A histidine, set in a loop directly after an aspartate, lies at the heart of the site addressed on 6-carboxy-5,6,7,8-tetrahydropterin synthase from Bergeyella porcorum. The binder was a helical miniprotein of 94 residues. All structures and outcomes described here were computed, and no measurement of affinity supports them.

Target sequence: MIRITKIFTFETAHVLYNYDGKCKNMHGHSYKLFVTVKGTPINDVEHPKNGMVVDFGDIKTIVKEEIVDVWDHAVLINAGSPHKVLGEDLEQKGHKVIYCNFQPTCENMLYEIAAKIKQRLSGDVTLAYLKLHETENSYGEWFAEEN

Starting binder: GLERRARRLRRTAKRLRRQLERLLEFAEETGSPELIIILIKMEIRRVDRLQDELDENEGDYSEELIDYIQEKLDKAANKIQILAGEVEEHARAQ

Backbone model:
């Protein structure tokens, strides 16, 4: 089994609900996402992708369609929070808003990323690991062995 | 060709970057809402990354890359107009 990793970046703001009154729970981050899949390299001289676990271009397409192009330059809002009105105002003004059924923390974003990517992978190729940097020095991890 | 398009995109990126810097300064001076400040900073990062893409691929541009950068710069230009309107509206209410 061989692991291969492709790295992605995107800009996302999130609004987290809290109970502290004057809320400073609006943050924008330059996310860096490491997507690691695993499998056995194809060993078939007639196969156009002979020697590959999976084409990096295919991984790029999956991750861009499910995550990066969806969340890039969006404001993520928890649909179950009072911030629905803020989201509607932002959309009216022309901003990109994504309503989540979860609190958009790095941890919960990782669960969502894993779910979206797993449903697109096929054959012997499986999602092994994710790392999502919220800042250069702060990141969360998702391990297939633990999920 | 692609090199001529890339030079035009680089000039556009520099112009948008300067516009965003001035907008950020004005937004901060006039007390724009924190989310607006964050959104301006996100656009600055978008433009900076697109400039890096142009620099990293100099001499080896593809039509797909140039089309991608063009699309993203057009989005940045549109977002600057939206954000400028919001900053100006807030400043006038002060």
């Amino acid at each position: 089994m061989i692991r291969i990793t492709k790295i992605f970046t995107f800009e996302t703001a999130h609004v987290l609900y809290n109970y502290d009154g004057k809320c400073k729970n609006m943050h924008g981050h330059s996310y860096k996402l490491f997507v690691t899949v695993k499998g056995t390299p194809i060993n078939d001289v007639e196969h156009p992708k002979n020697g590959m676990v999976v084409d990096f271009g295919d991984i790029k397409t999956i991750v861009k369609e499910e995550i990066v192009d969806v969340w890039d330059h969006a404001v993520l809002i928890n649909a179950g929070s009072p911030h629905k009105v803020l989201g509607e105002d932002l959309e009216q003004k022309g901003h990109k808003v994504i309503y989540c059924n979860f609190q958009p923390t790095c941890e919960n974003m990782l669960y969502e990323i894993a779910a979206k990517i797993k449903q697109r992978l096929s054959g012997d190729v499986t999602l092994a690991y994710l790392k999502l940097h919220e800042t250069e020095n702060s990141y969360g991890e998702w391990f297939a062995e633990e999920n | 060709g692609l090199e001529r398009r890339a030079r035009r995109l680089r000039r556009t990126a520099k112009r948008l970057r300067r516009q965003l810097e001035r907008l950020l300064e004005f937004a901060e001076e006039t007390g724009s809402p924190e989310l607006i400040i964050i959104l301006i900073k996100m656009e600055i990062r978008r433009v900076d990354r697109l400039q890096d893409e142009l620099d990293e691929n100099e001499g080896d541009y593809s039509e797909e890359l140039i089309d991608y950068i063009q699309e993203k710069l057009d989005k940045a230009a549109n977002k600057i107009q939206i954000l400028a309107g919001e900053v100006e509206e807030h400043a006038r209410a002060q």

In the starting model, the binder's second helix laid Leu35, Ile38 and Met42 against a target surface that included Met26, Leu86, Leu90 and Ala13. Binder Arg45 and Arg49 formed salt bridges with target Glu11, and Arg46 hydrogen-bonded to the central histidine, target His73. The third helix met target residues Lys93 to His95. Each variant was built on the best design so far and compared with it.

The first variant, with tyrosine in place of Leu39, asparagine in place of Arg45 and histidine in place of Arg49, scored far below the start. It could not be placed reliably on the target. Leu39 had rested against target His95, and both arginines had paired with target Glu11, so added bulk, lost positive charge or both may have been responsible.

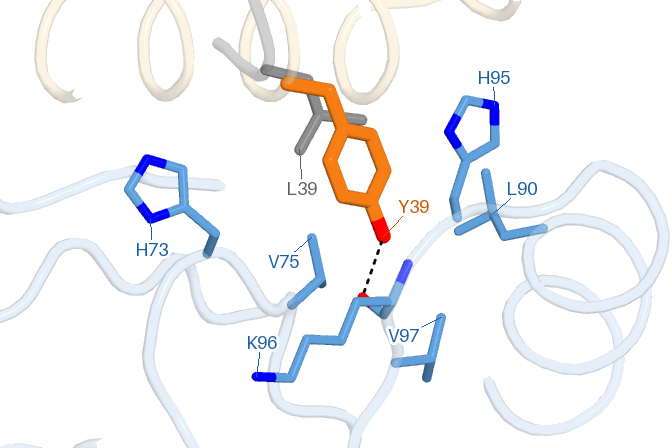
Tyrosine in place of Leu39 near target Val75, Leu90 and His95, with the old side chain gray, the new one orange and target residues blue. In every panel, a dashed line is a polar contact in that particular model; the text follows the consensus of the predictions, so the two can differ.

Phenylalanine in place of Met42, leucine in place of Glu43 and tyrosine in place of Lys72 were together predicted to diminish binding. The phenylalanine kept methionine's contacts with target Glu11, Thr12 and Ala13 but left His73, and binder Arg45 lost its salt bridge to Glu11. A rigid ring may have fitted less well than a flexible chain. Leu43 only grazed target His73, while Tyr72 gained a hydrogen bond to it and binder Arg46 gained a bridge to Glu11, evidently without compensating.

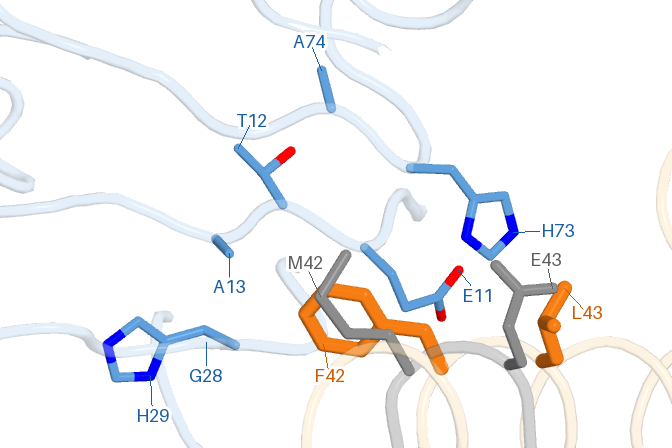
Phenylalanine in place of Met42 and leucine in place of Glu43, with target Glu11, Ala13, His29 and His73.

A variant with methionine in place of Gln51 and valine in place of Ile82 scored below the starting design. Position 51 had no lasting target contact with either residue. Ile82 had lain against target Gly94, whereas the shorter valine only brushed Lys93 and His95, making lost packing the likelier cause.

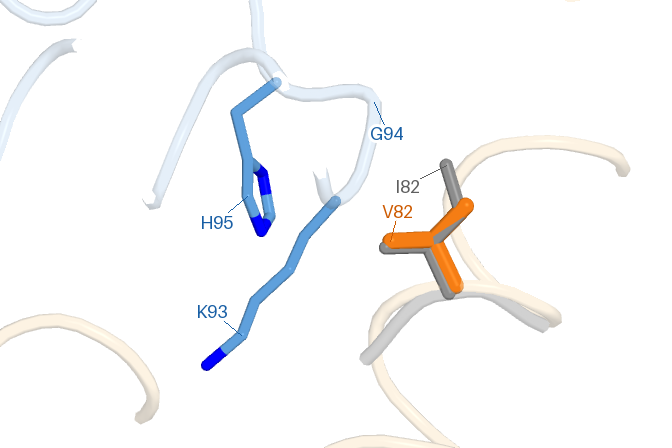
Valine in place of Ile82 beside target Lys93, Gly94 and His95.

Aspartate in place of both Glu64 and Tyr68 left predicted binding essentially unchanged. Neither original residue held the target, and Asp68 came only into marginal contact with target Lys64.

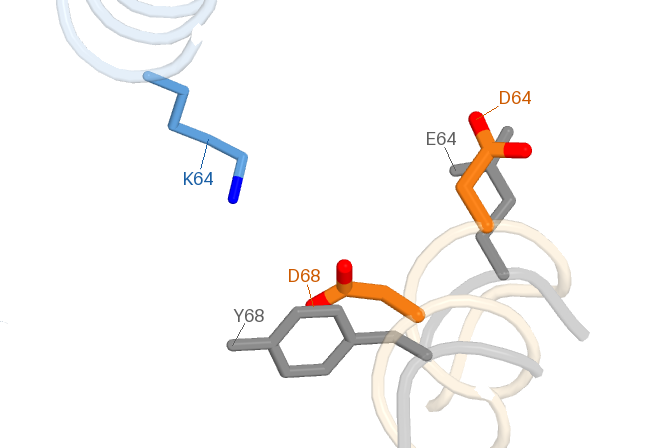
Aspartate in place of Tyr68 and Glu64, with target Lys64.

With tyrosine in place of both Glu34 and Leu39, the design scored far below the start. No dependable binding arrangement emerged, and the edits had removed Glu34's salt bridge to target Lys24 and the leucine lying against target His95. Both variants containing Tyr39 had now fared this way, suggesting too little room for the ring, although it was never tested alone.

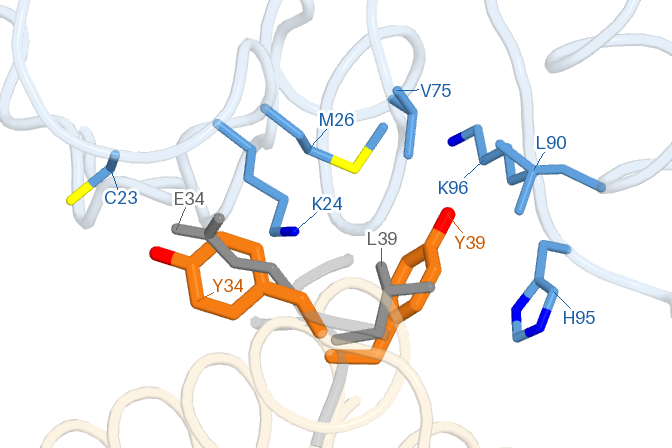
Tyrosine in place of Leu39 and Glu34, with target Lys24, Met26, Val75 and His95.

Aspartate in place of Tyr68, histidine in place of Glu71 and threonine in place of Glu86 were predicted to boost binding, and all three were carried forward. Only position 86 touched the target, where threonine kept the hydrogen bond to His95 but gave up the salt bridge to Lys93. Binder Leu35 and Leu39 moved onto target Val75, leaving Leu90 and His95 respectively. This resettling may have helped, but no single edit could be credited.

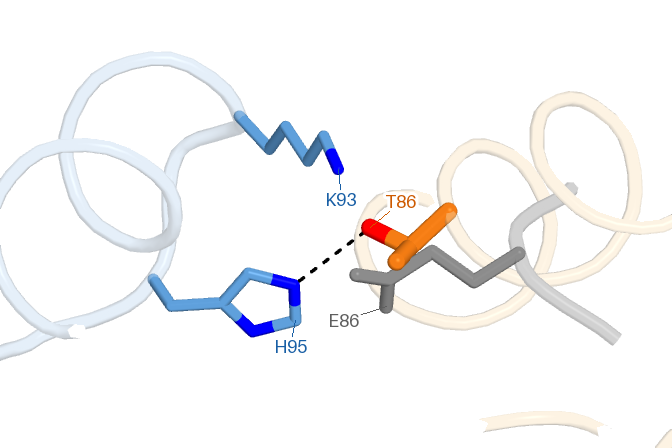
Threonine in place of Glu86 beside target Lys93 and His95.

Lysine in place of Arg46, as a lone edit, scored below the best design so far. It preserved the salt bridge that arginine now made with target Asp72 but lost the hydrogen bond to His73, and binder Leu35 slipped off target Val75. In this setting, arginine's broad guanidinium group was probably better able to engage two partners at once.

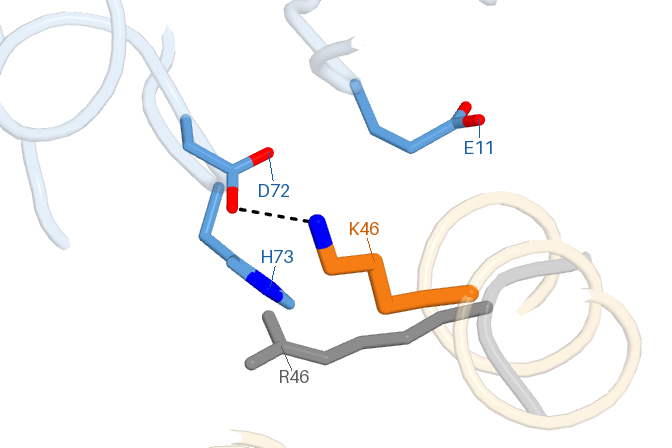
Lysine in place of Arg46 among target Glu11, Asp72 and His73.

Next, aspartate in place of Lys72 and tyrosine in place of Lys79 were predicted to boost binding, and both were kept. Binder position 72 made no persistent contact before or after. Lys79 had merely skimmed target His73 and Lys96, whereas tyrosine lay against His73 and His95 and hydrogen-bonded to the latter. A ring with a polar tip plausibly suited these histidines, though its effect was not isolated.

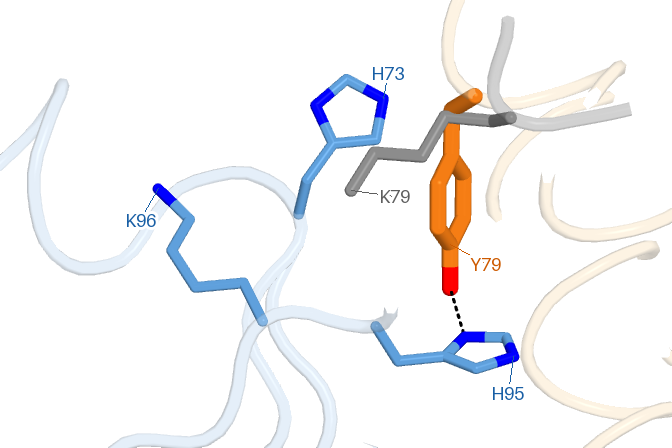
Tyrosine in place of Lys79, with target His73, His95 and Lys96.

Tyrosine in place of Arg10, lysine in place of Glu34 and valine in place of Ile69 scored level with the best design so far and were not retained. Positions 10 and 69 stayed clear of the target. Reversing the charge at 34 removed the salt bridge to target Lys24, which suggested that this pairing was dispensable.

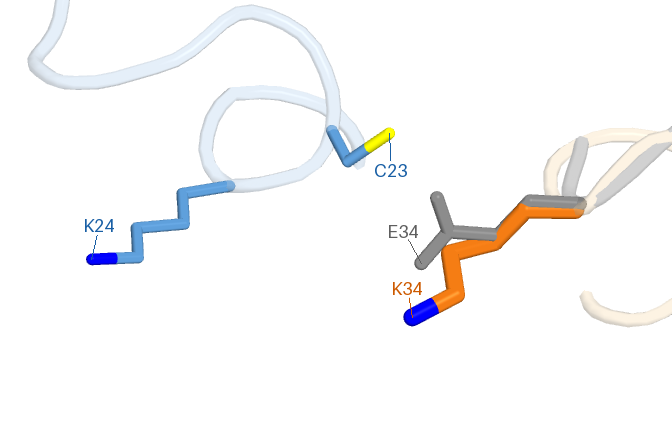
Lysine in place of Glu34 near target Cys23 and Lys24.

Glutamate in place of Ala76 and valine in place of Leu83 made little difference to predicted binding and were set aside. Old and new side chains alike lay at the fringe of the interface, position 76 by target His73 and position 83 by His95. Gains and losses of contact elsewhere apparently balanced.

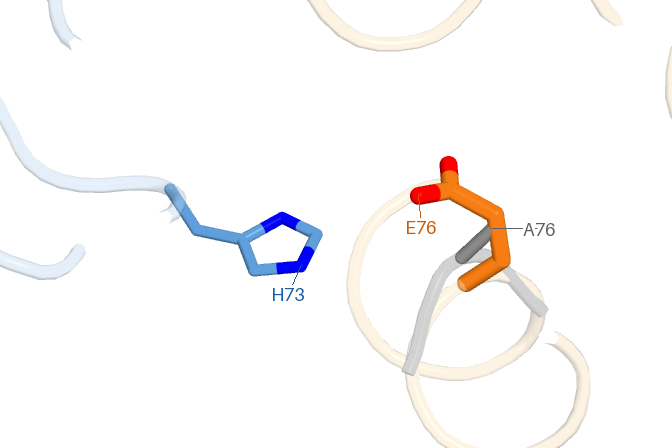
Glutamate in place of Ala76 beside target His73.

A variant combining lysine in place of Arg46, methionine in place of Gln51 and arginine in place of Tyr79 scored about the same as the best design so far, which stood. Lys46 and Arg79 both touched target His73, but their predecessors' polar bonds to Asp72, His73 and His95 were gone, and Met51 remained out of contact. The contacts did not explain why these losses cost so little.

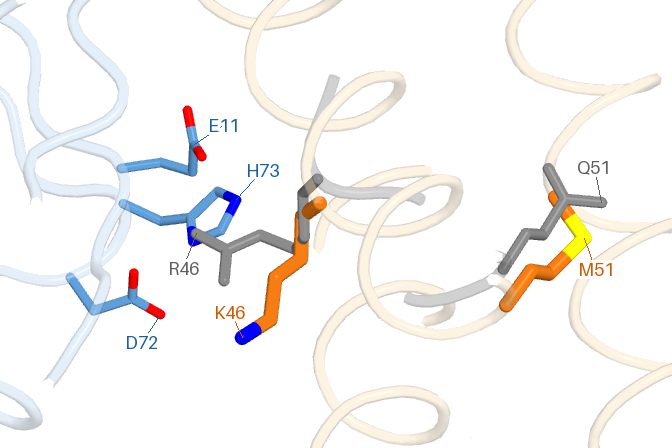
Lysine in place of Arg46 and methionine in place of Gln51, with target Glu11, Asp72 and His73.

Arginine in place of Leu83 was by itself predicted to boost binding, and it was adopted. Leucine had scarcely reached target His95, but arginine hydrogen-bonded both to that residue and to the backbone of His73. Its length and hydrogen-bond donors probably let it link the two loops, as neither leucine nor valine could. Binder Tyr79 gave up its own bond to His95, while Leu35, Ile38 and Leu39 gained target contacts.

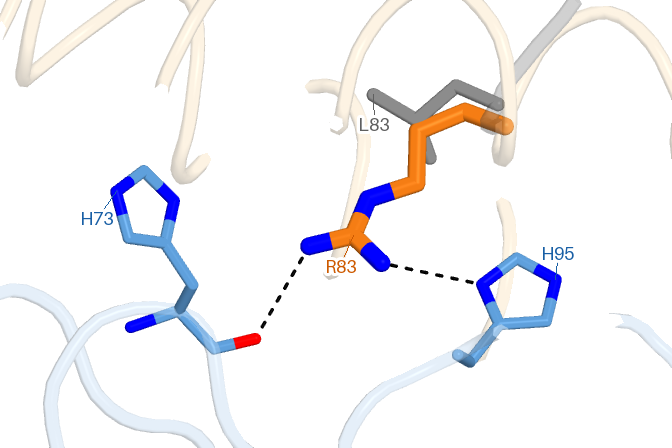
Arginine in place of Leu83, with target His73 and His95.

Predicted binding held steady with arginine in place of Met42, histidine in place of Arg45 and aspartate in place of Glu64, and none was kept. His45 largely withdrew from target Glu11 and Ser30, but Arg42 took over the salt bridge and hydrogen bond to them, so one arginine seemed to stand in for the other. The shorter Asp64 lost a salt bridge that Glu64 had by then formed with target Lys60.

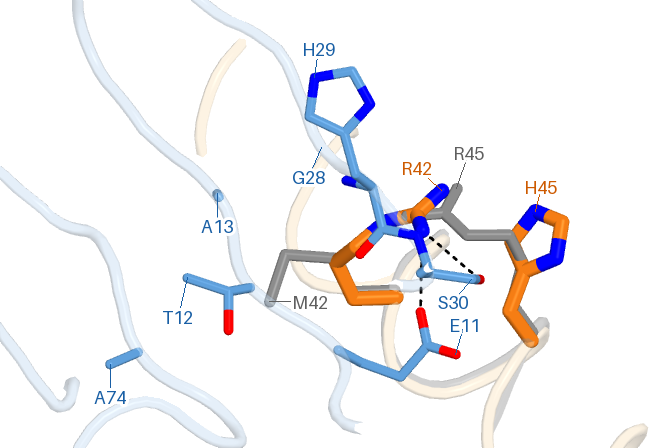
Arginine in place of Met42 and histidine in place of Arg45, with target Glu11, Gly28, His29 and Ser30.

Methionine in place of Asp68 and phenylalanine in place of Tyr79 were predicted to diminish binding sharply. The model gave no trustworthy placement. Asp68 had come to pair with target Lys60, and Tyr79 had rested against His73 and Lys96. Loss of the charge or the hydroxyl could have mattered, but the contacts did not account for so large a fall, particularly as that hydroxyl no longer bonded to His95.

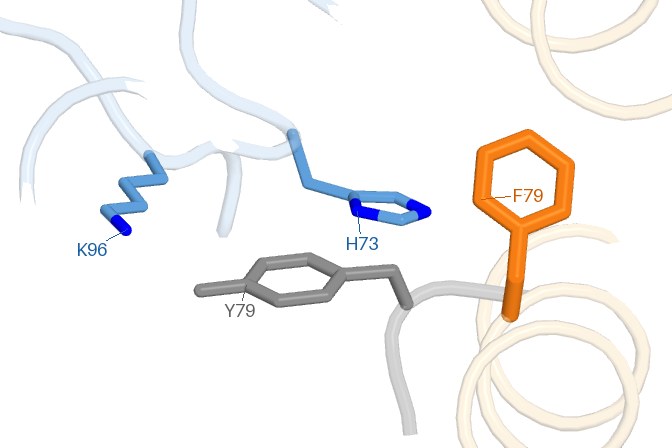
Phenylalanine in place of Tyr79 near target His73 and Lys96.

Methionine in place of Leu35, lysine in place of Arg46 and asparagine in place of Lys75 scored above the best design so far and were retained. Met35 kept the nonpolar contacts with target Met26, Leu86 and Leu90 but not Val75. Lys46 held the salt bridge to target Asp72 without the hydrogen bond to His73, and Asn75 drew back from His73. Binder Asp72 also came close to the like-charged target Asp72. These changes offered no clear reason for the gain, and since Lys46 alone had scored lower earlier, its effect may have depended on its neighbors.

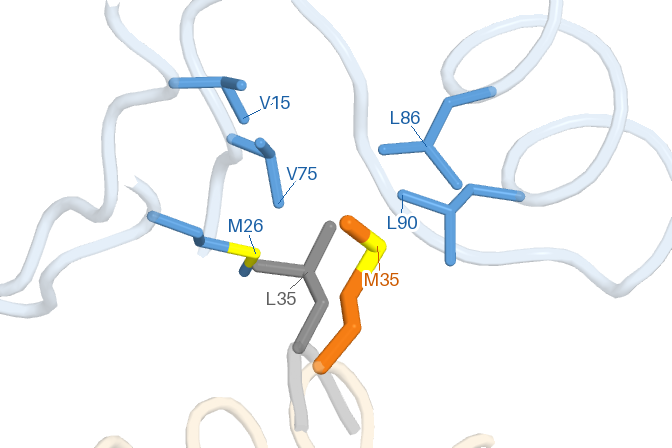
Methionine in place of Leu35 among target Met26, Val75, Leu86 and Leu90.

This variant was the best overall and scored far above the start, with a confidently modelled interface. It carried Met35, Lys46, Asp68, His71, Asp72, Asn75, Tyr79, Arg83 and Thr86 as changes.

Final binder: GLERRARRLRRTAKRLRRQLERLLEFAEETGSPEMIIILIKMEIRKVDRLQDELDENEGDYSEELIDDIQHDLDNAANYIQIRAGTVEEHARAQ

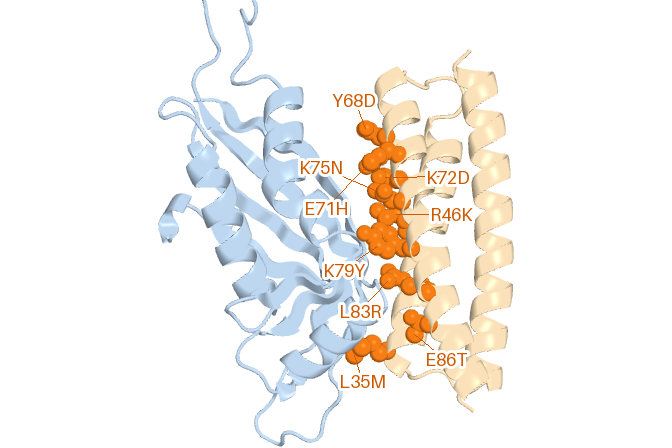
The whole final complex, with the target pale blue, the binder pale orange and side chains that differ from the start as orange spheres.

Overall, the predictions favored nonpolar, nonaromatic side chains at binder positions 35, 38, 39 and 42, covering target Met26, Val75, Leu86, Leu90 and Ala13, with isoleucine at 82 against Gly94. They favored positive charge facing target Glu11 and Asp72, supplied by arginines at 45 and 49 and arginine or lysine at 46, although an arginine at 42 could apparently replace the one at 45. Target His73 and His95 were best met by tyrosine at 79, threonine at 86 and arginine at 83, the only edit shown to help on its own. Acidic residues at 64 and 68 complemented target Lys60.

The changes to avoid, on evidence from combined edits, were tyrosine at 39, phenylalanine at 42, valine at 82, removal of both arginines facing Glu11, and joint loss of Asp68 and Tyr79.